# Antibody substitutions at the surface of a winged helix-turn-helix protein

The surface covered by the binder comprised parts of several helices and their adjoining loops, where acidic residues and lysines lay among valines and leucines. It belonged to a winged helix-turn-helix domain-containing protein from Muribaculum intestinale, of which the sequence used may represent a single domain.

Target sequence: MVPIFTKFFYPVLKFLESGTVQNLKSAVLYVSDYFNLSDEDCQEKIKSGRATKVYDRVQWTMTYLKAAGLIISPKRGRYVITSKGKEVLNSDVTELNQKDLCKVSPEFEDFFHGKN

Starting antibody Fv, heavy-chain and light-chain variable domains: VH: QVQLVQSGAEVKKPGSSVKVSCKASGGSISSATIGWVRQAPGQGLEWVGSVLVLLDRINYARKFQGRVTITADKSSNIAYMELTSLRFEDTAVYYCARIEKVYDPSRGKTLSMGYAVWGQGTTVTVSS VL: QSALTQPPSASGSPGQSVTISCTGTYNDIGNNNYVSWYQQHAGKVPKLMIFEVSIRASGVPDRFSGSKSGNTASLTVSGLQAEDEADYYCSSRDSITPGRVFGGGTKLTVL

Predicted starting complex, target first:
Amino acid sequence: MVPIFTKFFYPVLKFLESGTVQNLKSAVLYVSDYFNLSDEDCQEKIKSGRATKVYDRVQWTMTYLKAAGLIISPKRGRYVITSKGKEVLNSDVTELNQKDLCKVSPEFEDFFHGKN
Amino acid sequence: QVQLVQSGAEVKKPGSSVKVSCKASGGSISSATIGWVRQAPGQGLEWVGSVLVLLDRINYARKFQGRVTITADKSSNIAYMELTSLRFEDTAVYYCARIEKVYDPSRGKTLSMGYAVWGQGTTVTVSS
Amino acid sequence: QSALTQPPSASGSPGQSVTISCTGTYNDIGNNNYVSWYQQHAGKVPKLMIFEVSIRASGVPDRFSGSKSGNTASLTVSGLQAEDEADYYCSSRDSITPGRVFGGGTKLTVL
Repeated sequence: MVPIFTKFFYPVLKFLESGTVQNLKSAVLYVSDYFNLSDEDCQEKIKSGRATKVYDRVQWTMTYLKAAGLIISPKRGRYVITSKGKEVLNSDVTELNQKDLCKVSPEFEDFFHGKN
Repeated sequence: QVQLVQSGAEVKKPGSSVKVSCKASGGSISSATIGWVRQAPGQGLEWVGSVLVLLDRINYARKFQGRVTITADKSSNIAYMELTSLRFEDTAVYYCARIEKVYDPSRGKTLSMGYAVWGQGTTVTVSS
Repeated sequence: QSALTQPPSASGSPGQSVTISCTGTYNDIGNNNYVSWYQQHAGKVPKLMIFEVSIRASGVPDRFSGSKSGNTASLTVSGLQAEDEADYYCSSRDSITPGRVFGGGTKLTVL
């Protein structure tokens, strides 16, 4: 079963810990292994059928982590961890939630609470 | 280099409270995890609880739940542990300690060093 | 709630090797690499010796080594010296429940 959206926050950030520029495909492979997802889980689609649930949740996770200042996107579809993101990984956490993102970034509260 | 300096020894009566401070220098606590570990005379190390200051996440060992409060003040760079309803068995040295993590490029991942930095300890004696 | 179990004592003669065990649960040791080891001389604060199961902290001699198999972590002290006489504690983090646990400690005597 594909985990709920917030379960992706930590493993996606962890994937970026090296500080190298990464892409969405590599992140999807990493989290699929992290969650021990079956082939069936990895092929499950969102309602529109345009993407897998895993890919969609990884993509939204990148948006959330960027809004929280834990990563940046130097080029479309490319991501790299910030010093703040490394601070979170240097703490004694093994999971993250939306409240955590609000704690590390006041700007994330604006994003989360529907400025759009 | 980060150093942790704790408040001085305390002598307390049963049923009272104690608040131990842990001041960091050479580095900020704002992104740190500060743990509290005690050691009764002739006994082993016992984890009391911790605060992850960055995320304001606080955890207590089950044994202390309801009697311990752990806080941190980012502006003063001080963490605190308060223990209430003191008993004779709470007589111990109370340590604060800081978790360190380092990125290891050769392994391509962040390593947890555990409690790499320790305060000097605060002796709390509960005596009538 | 889970405690790490260590033998209360261990001993060896100078130059010999001693292994101290630390047994926990799958969630304490088996499924993670957060095992660390601390040395404490009498009247002193604890000192981090080993972290991430097997990595020596800075300044720790290479005669100290760590490993794990299943739910048991091990600290091996080879080439025993008189200064190695101390209490040794393992510690780990539960993979499910936030927080840390310590073993009960092992008093290492150098004969």

Residues were numbered sequentially along each chain, without an antibody numbering scheme. All structures, and all judgments of whether binding rose, fell or held, came from computation rather than measurement. Each mutant was made from the best design so far and compared with it.

## Heavy-chain CDR loops and the central target helix

The first mutant carried L to G at heavy-chain position 54, in CDR-H2. The starting design had no reliable pose on the target, so no contacts could be assigned to the leucine. The model expected binding to fall, and the starting design was retained. The mutant also lacked a reliable pose, which left the reason uncertain, although glycine would have removed a hydrophobic side chain and loosened the loop.

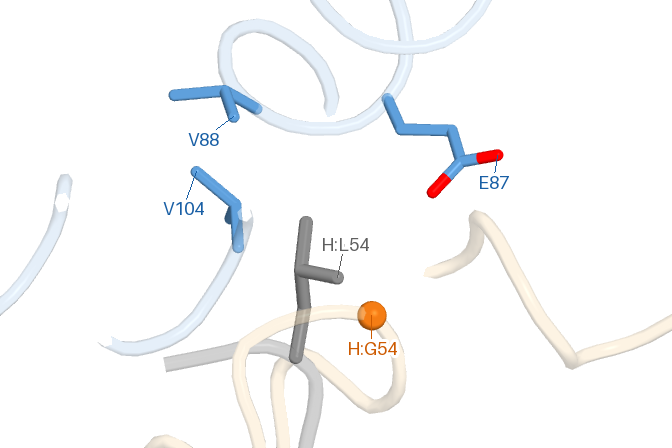
Heavy-chain L to G at position 54 with target E87, V88 and V104; in all close-ups the old side chain is gray, the new one orange and the target residues blue. Each close-up shows one of several predicted models, with close polar atoms joined by dashes; a bond that most other predictions lack is treated as absent in the text.

The next mutant combined three heavy-chain substitutions: L to F at position 52 in CDR-H2, and E to N at position 100 and T to Q at position 110 in CDR-H3. The old residues again had no assignable contacts. In the model, the combination appeared to leave the antibody better at binding, and it became the best design so far. A defined pose emerged, with heavy-chain F52 against target V88, N90, S91 and V93. The backbone of heavy-chain Q110 hydrogen-bonded to target E17, while heavy-chain N100 only grazed target N90. A broader hydrophobic face and the removal of a negative charge may both have suited this partly acidic surface, but no single substitution could be credited.

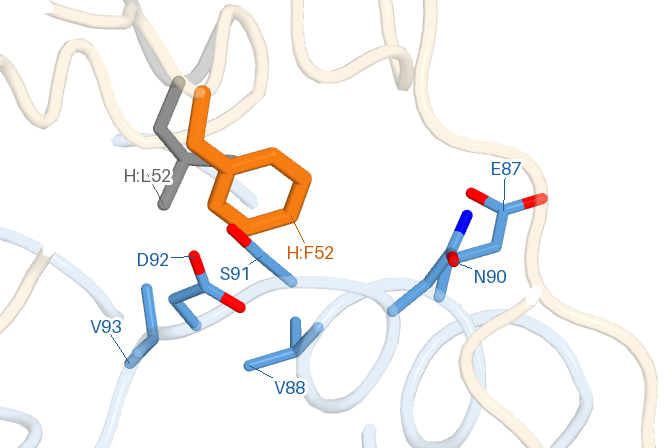
Heavy-chain L to F at position 52, with target E87, V88, N90, S91, D92 and V93.

In CDR-H1, S to N at heavy-chain position 31 replaced a serine that lightly touched target E87 and N90. Predicted binding went down, and the serine was kept. The mutant could not be placed reliably on the target, perhaps because the larger amide did not fit so close to the helix.

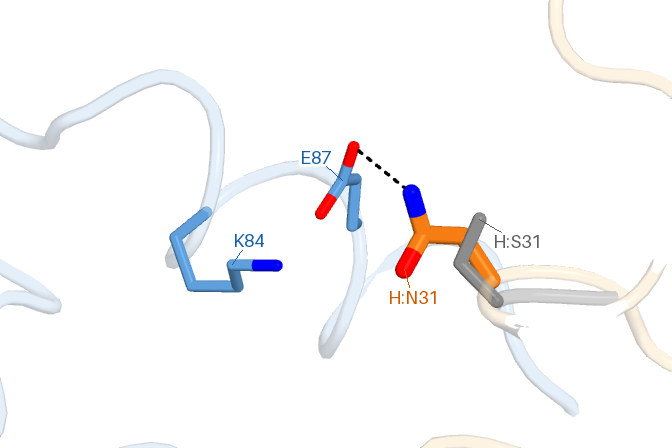
Heavy-chain S to N at position 31, with target K84 and E87.

V to P at heavy-chain position 53 altered a CDR-H2 residue with no persistent target contact. Against the best design so far, the mutant was computed to bind better, and the proline was carried forward. It made no persistent contact either, but other residues shifted. The backbone of heavy-chain S31 gained a hydrogen bond to target N90, and heavy-chain D56 settled against target K103. Heavy-chain F52 lost contact with target V93, and heavy-chain K101 lost its backbone hydrogen bond to target N90 and its packing on S91. The benefit was presumably indirect, with proline restricting the loop to a suitable shape.

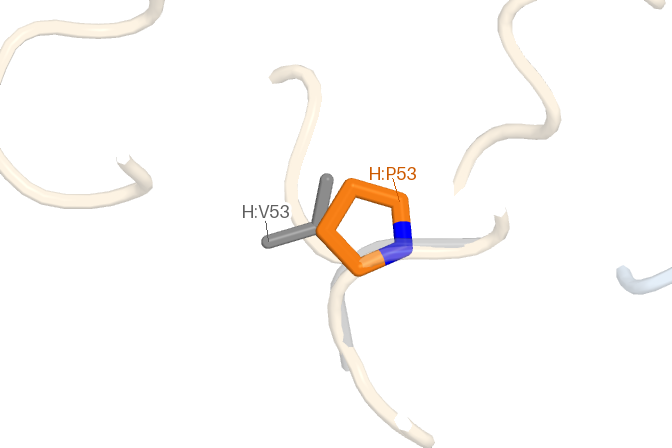
Heavy-chain V to P at position 53, with no target residue near enough to be drawn.

## The CDR3 loops at target D92

R to D at light-chain position 93, in CDR-L3, replaced an arginine that lay against target D92 and hydrogen-bonded to its backbone. The mutant was predicted to lose a great deal of affinity and was discarded. No dependable pose remained. Reversing the charge would have set one carboxylate beside another, making repulsion a likely cause.

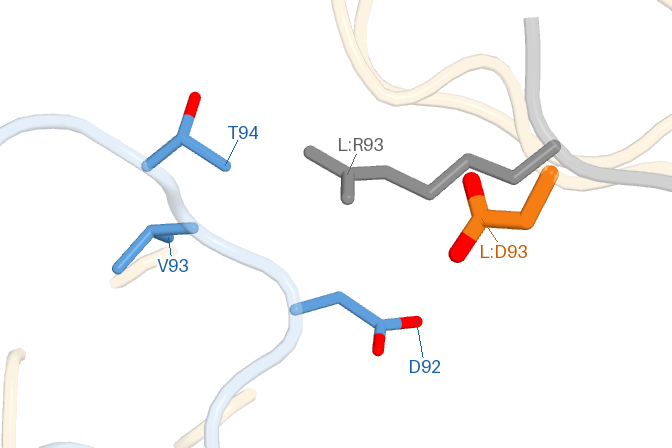
Light-chain R to D at position 93, with the mutant laid onto the earlier design's pose and target D92, V93 and T94 shown.

S to Y at heavy-chain position 112 enlarged a CDR-H3 residue that only brushed target D92. Introduced into the binder, it left the predicted affinity about the same, and the serine stayed. The tyrosine both packed against target D92 and hydrogen-bonded to it. These added contacts brought no clear benefit, possibly because they only offset the cost of displacing water from the aspartate.

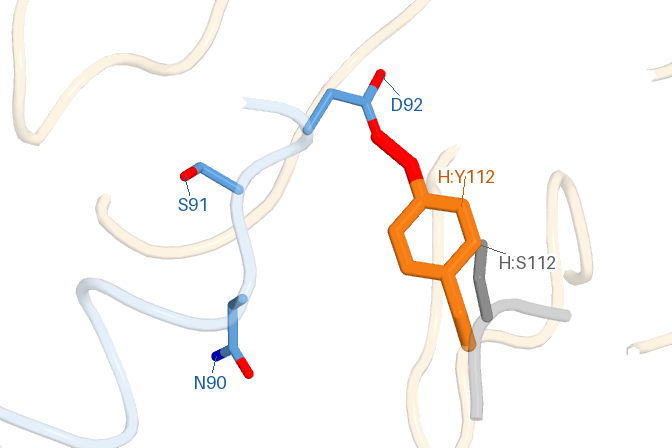
Heavy-chain S to Y at position 112, with target N90, S91 and D92.

## CDR-H2 and CDR-H3 across the target loop and flanking helices

L to S at heavy-chain position 55 removed a leucine that rested on target D100 and hydrogen-bonded through its own backbone to target K103. The model expected binding to fall sharply, so the leucine was retained. The mutant had no trustworthy pose. Because serine could in principle make the same backbone bond, the loss probably reflected the missing hydrophobic bulk.

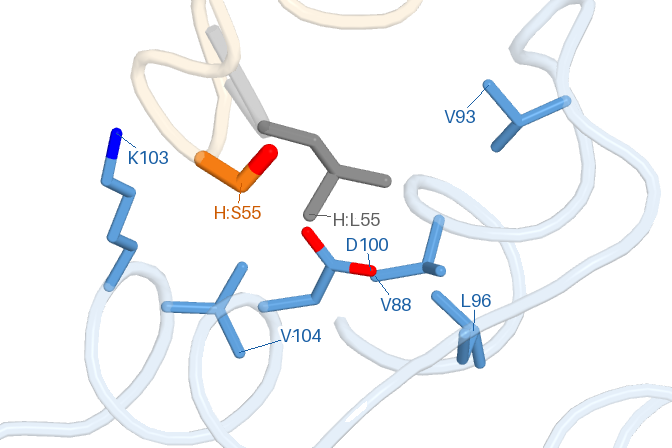
Heavy-chain L to S at position 55, with target V88, V93, L96, D100, K103 and V104.

Another mutant combined heavy-chain F to Y at position 52, Q to S at position 110 and M to L at position 113. The phenylalanine had packed on target N90 and S91, the glutamine had lightly touched target K14, E17, L89 and N90, and the methionine had made no lasting contact. Together, the substitutions appeared in the model to leave the antibody worse at binding, and none was kept.

Heavy-chain Y52 hydrogen-bonded to the backbone of target E87 and lay against S91 and V93. Heavy-chain S110 hydrogen-bonded to target E17, and heavy-chain L113 remained out of steady contact. Heavy-chain L55, K101 and Y103 gained packing on target V93, S91 and E17, respectively. However, hydrogen bonds were lost between the heavy-chain S31 backbone and target N90, and between heavy-chain K101 and the target L89 backbone. These losses at the end of the helix may have outweighed the gains, although the responsible substitution could not be identified.

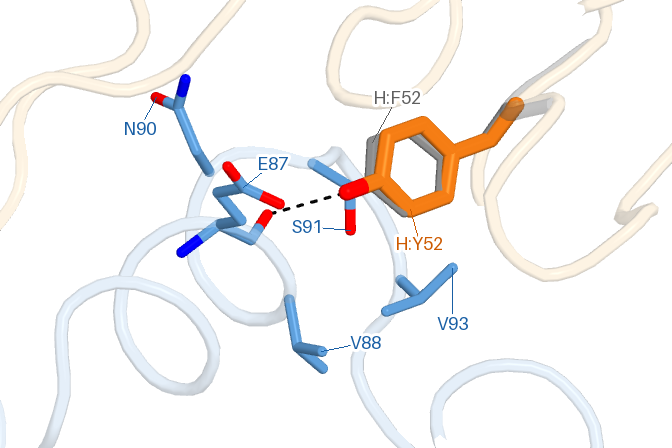
Heavy-chain F to Y at position 52, with target E87, V88, N90, S91 and V93.

R to P at heavy-chain position 57 replaced an arginine that packed on target V93, hydrogen-bonded to the backbone of E95 and formed a salt bridge with target D100. Computed binding went down, and the arginine was kept. Proline preserved only the contact with V93, and neighbouring heavy-chain D56 no longer packed on target K103. The arginine's charge and hydrogen-bond donors, which proline lacks, therefore seemed to matter.

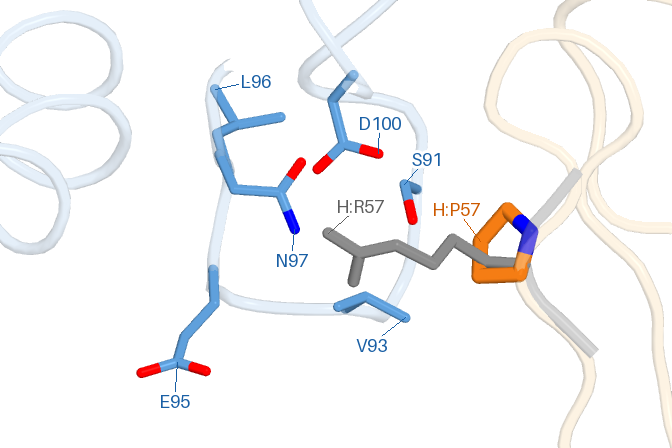
Heavy-chain R to P at position 57, with target S91, V93, E95, L96, N97 and D100.

Heavy-chain L to R at position 54, R to N at position 57 and Y to S at position 103 were then tested together. The leucine had lain against target E87, V88 and V104, the arginine had engaged target V93, E95 and D100, and the tyrosine had rested on target S18. Relative to the best design so far, this mutant was predicted to be much worse and was set aside. It had no reliable pose. Placing a charge against two valines, removing a salt bridge and deleting an aromatic ring could each have contributed, but their effects were not separated.

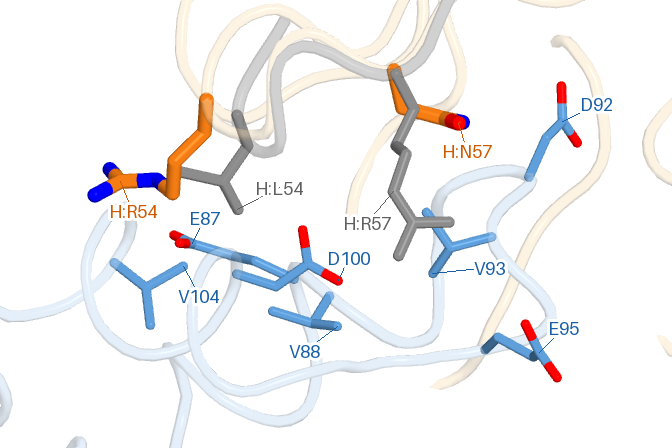
Heavy-chain L to R at position 54 and R to N at position 57, with target E87, V88, D92, V93, E95, D100 and V104.

## CDR-H3 and CDR-L3 near target E17 and D92

K to R at heavy-chain position 109 exchanged a lysine that made only glancing contact with target E17. The mutant was predicted to gain affinity and became the best design so far. The arginine touched E17 just as lightly, but heavy-chain Y103 now packed on that glutamate, and heavy-chain Q110 gained a hydrogen bond to target K14 and packing on L89. The substitution may have seated CDR-H3 better, since its own contact did not explain the gain.

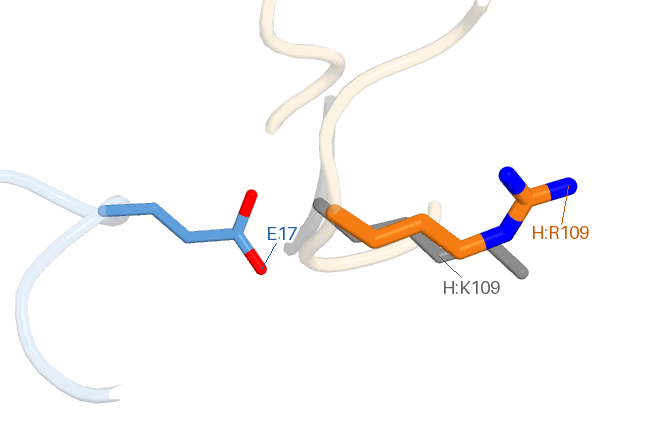
Heavy-chain K to R at position 109, with target E17.

R to K at light-chain position 93 revisited the arginine that packed on target D92 and bonded to its backbone. With lysine introduced, the modelled affinity was essentially conserved, and the arginine remained in place. Lysine kept the packing without the hydrogen bond. Taken with the aspartate mutant, this suggested that positive charge mattered more than that particular bond.

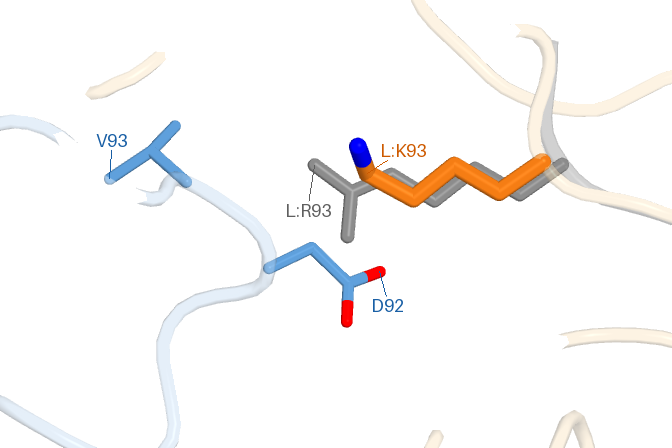
Light-chain R to K at position 93, with target D92 and V93.

R to Y at light-chain position 93 replaced the same arginine, with its packing and hydrogen bond at target D92, by an uncharged ring. The model expected binding to fall, and the mutant was not adopted. Tyrosine still lay against D92 but did not bond to its backbone, and heavy-chain Q110 lost its hydrogen bond to target K14. The predicted order at this position, basic above neutral above acidic, was consistent with electrostatic attraction to the target aspartate.

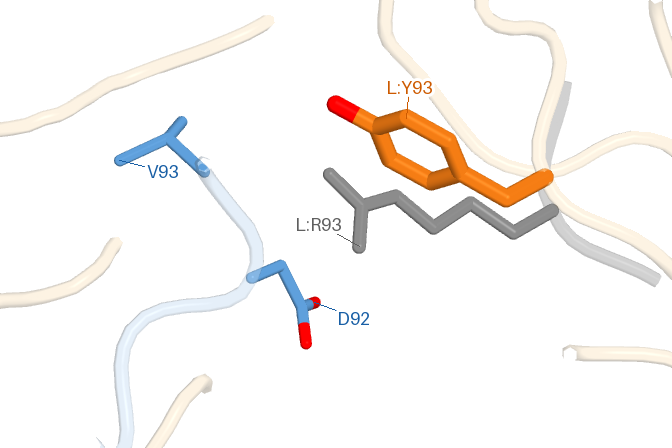
Light-chain R to Y at position 93, with target D92 and V93.

Q to N at heavy-chain position 110 shortened the side chain by one methylene. The glutamine had hydrogen-bonded to target K14, N90 and the backbone of L89, packed on L89, and bonded through its own backbone to E17. In the model, the substitution appeared to leave the antibody worse at binding, so glutamine was kept. Asparagine engaged only target E17, through packing and both backbone and side-chain hydrogen bonds. It was probably too short to bridge the two target helices, as the serine tested earlier may also have been.

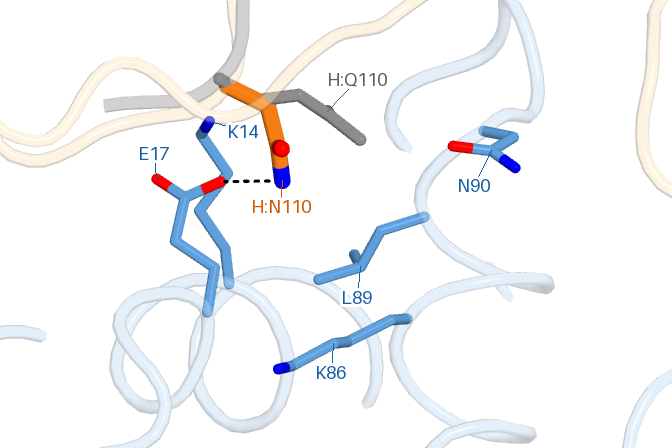
Heavy-chain Q to N at position 110, with target K14, E17, K86, L89 and N90.

## The whole interface

The best design overall carried five heavy-chain substitutions: L to F at position 52, V to P at 53, E to N at 100, K to R at 109 and T to Q at 110. It was predicted to bind far better than the starting design, although its interface was modelled with only moderate confidence.

Final sequence: VH: QVQLVQSGAEVKKPGSSVKVSCKASGGSISSATIGWVRQAPGQGLEWVGSVFPLLDRINYARKFQGRVTITADKSSNIAYMELTSLRFEDTAVYYCARINKVYDPSRGRQLSMGYAVWGQGTTVTVSS VL: QSALTQPPSASGSPGQSVTISCTGTYNDIGNNNYVSWYQQHAGKVPKLMIFEVSIRASGVPDRFSGSKSGNTASLTVSGLQAEDEADYYCSSRDSITPGRVFGGGTKLTVL

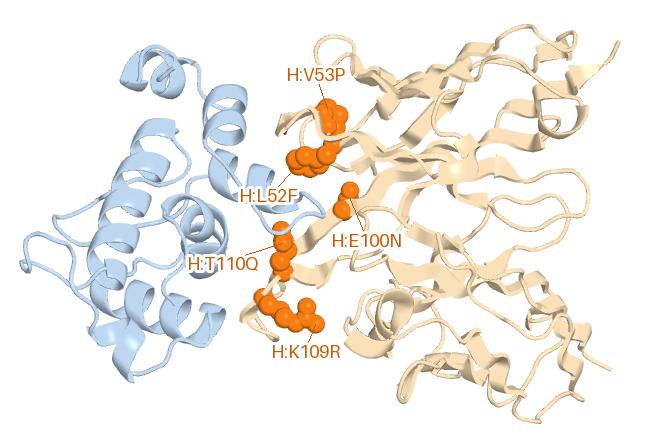
The whole final complex, with the target pale blue, the binder pale orange and the side chains that differ from the start as orange spheres.

The predictions favored hydrophobic CDR-H2 side chains over the middle of the site: heavy-chain F52 on target N90 and S91, L54 on target E87, V88 and V104, and L55 on target D100. They favored positive charge beside the target's aspartates, with heavy-chain R57 at D100 and arginine or lysine at light-chain position 93 beside D92. Heavy-chain Q110 supplied a long, neutral amide linking target K14 to L89 and N90, and a small serine suited heavy-chain position 31. Heavy-chain K101 at target N90 and S91, and Y103 at target E17 and S18, completed the interface, though neither was tested alone. Heavy-chain P53 and R109 appeared to help indirectly.

The predictions argued against small replacements for the leucines at heavy-chain positions 54 and 55, a shorter side chain at 110, asparagine at 31 and loss of the arginine at 57. At light-chain position 93, they disfavored giving up the positive charge and, most strongly, placing an acidic residue next to target D92.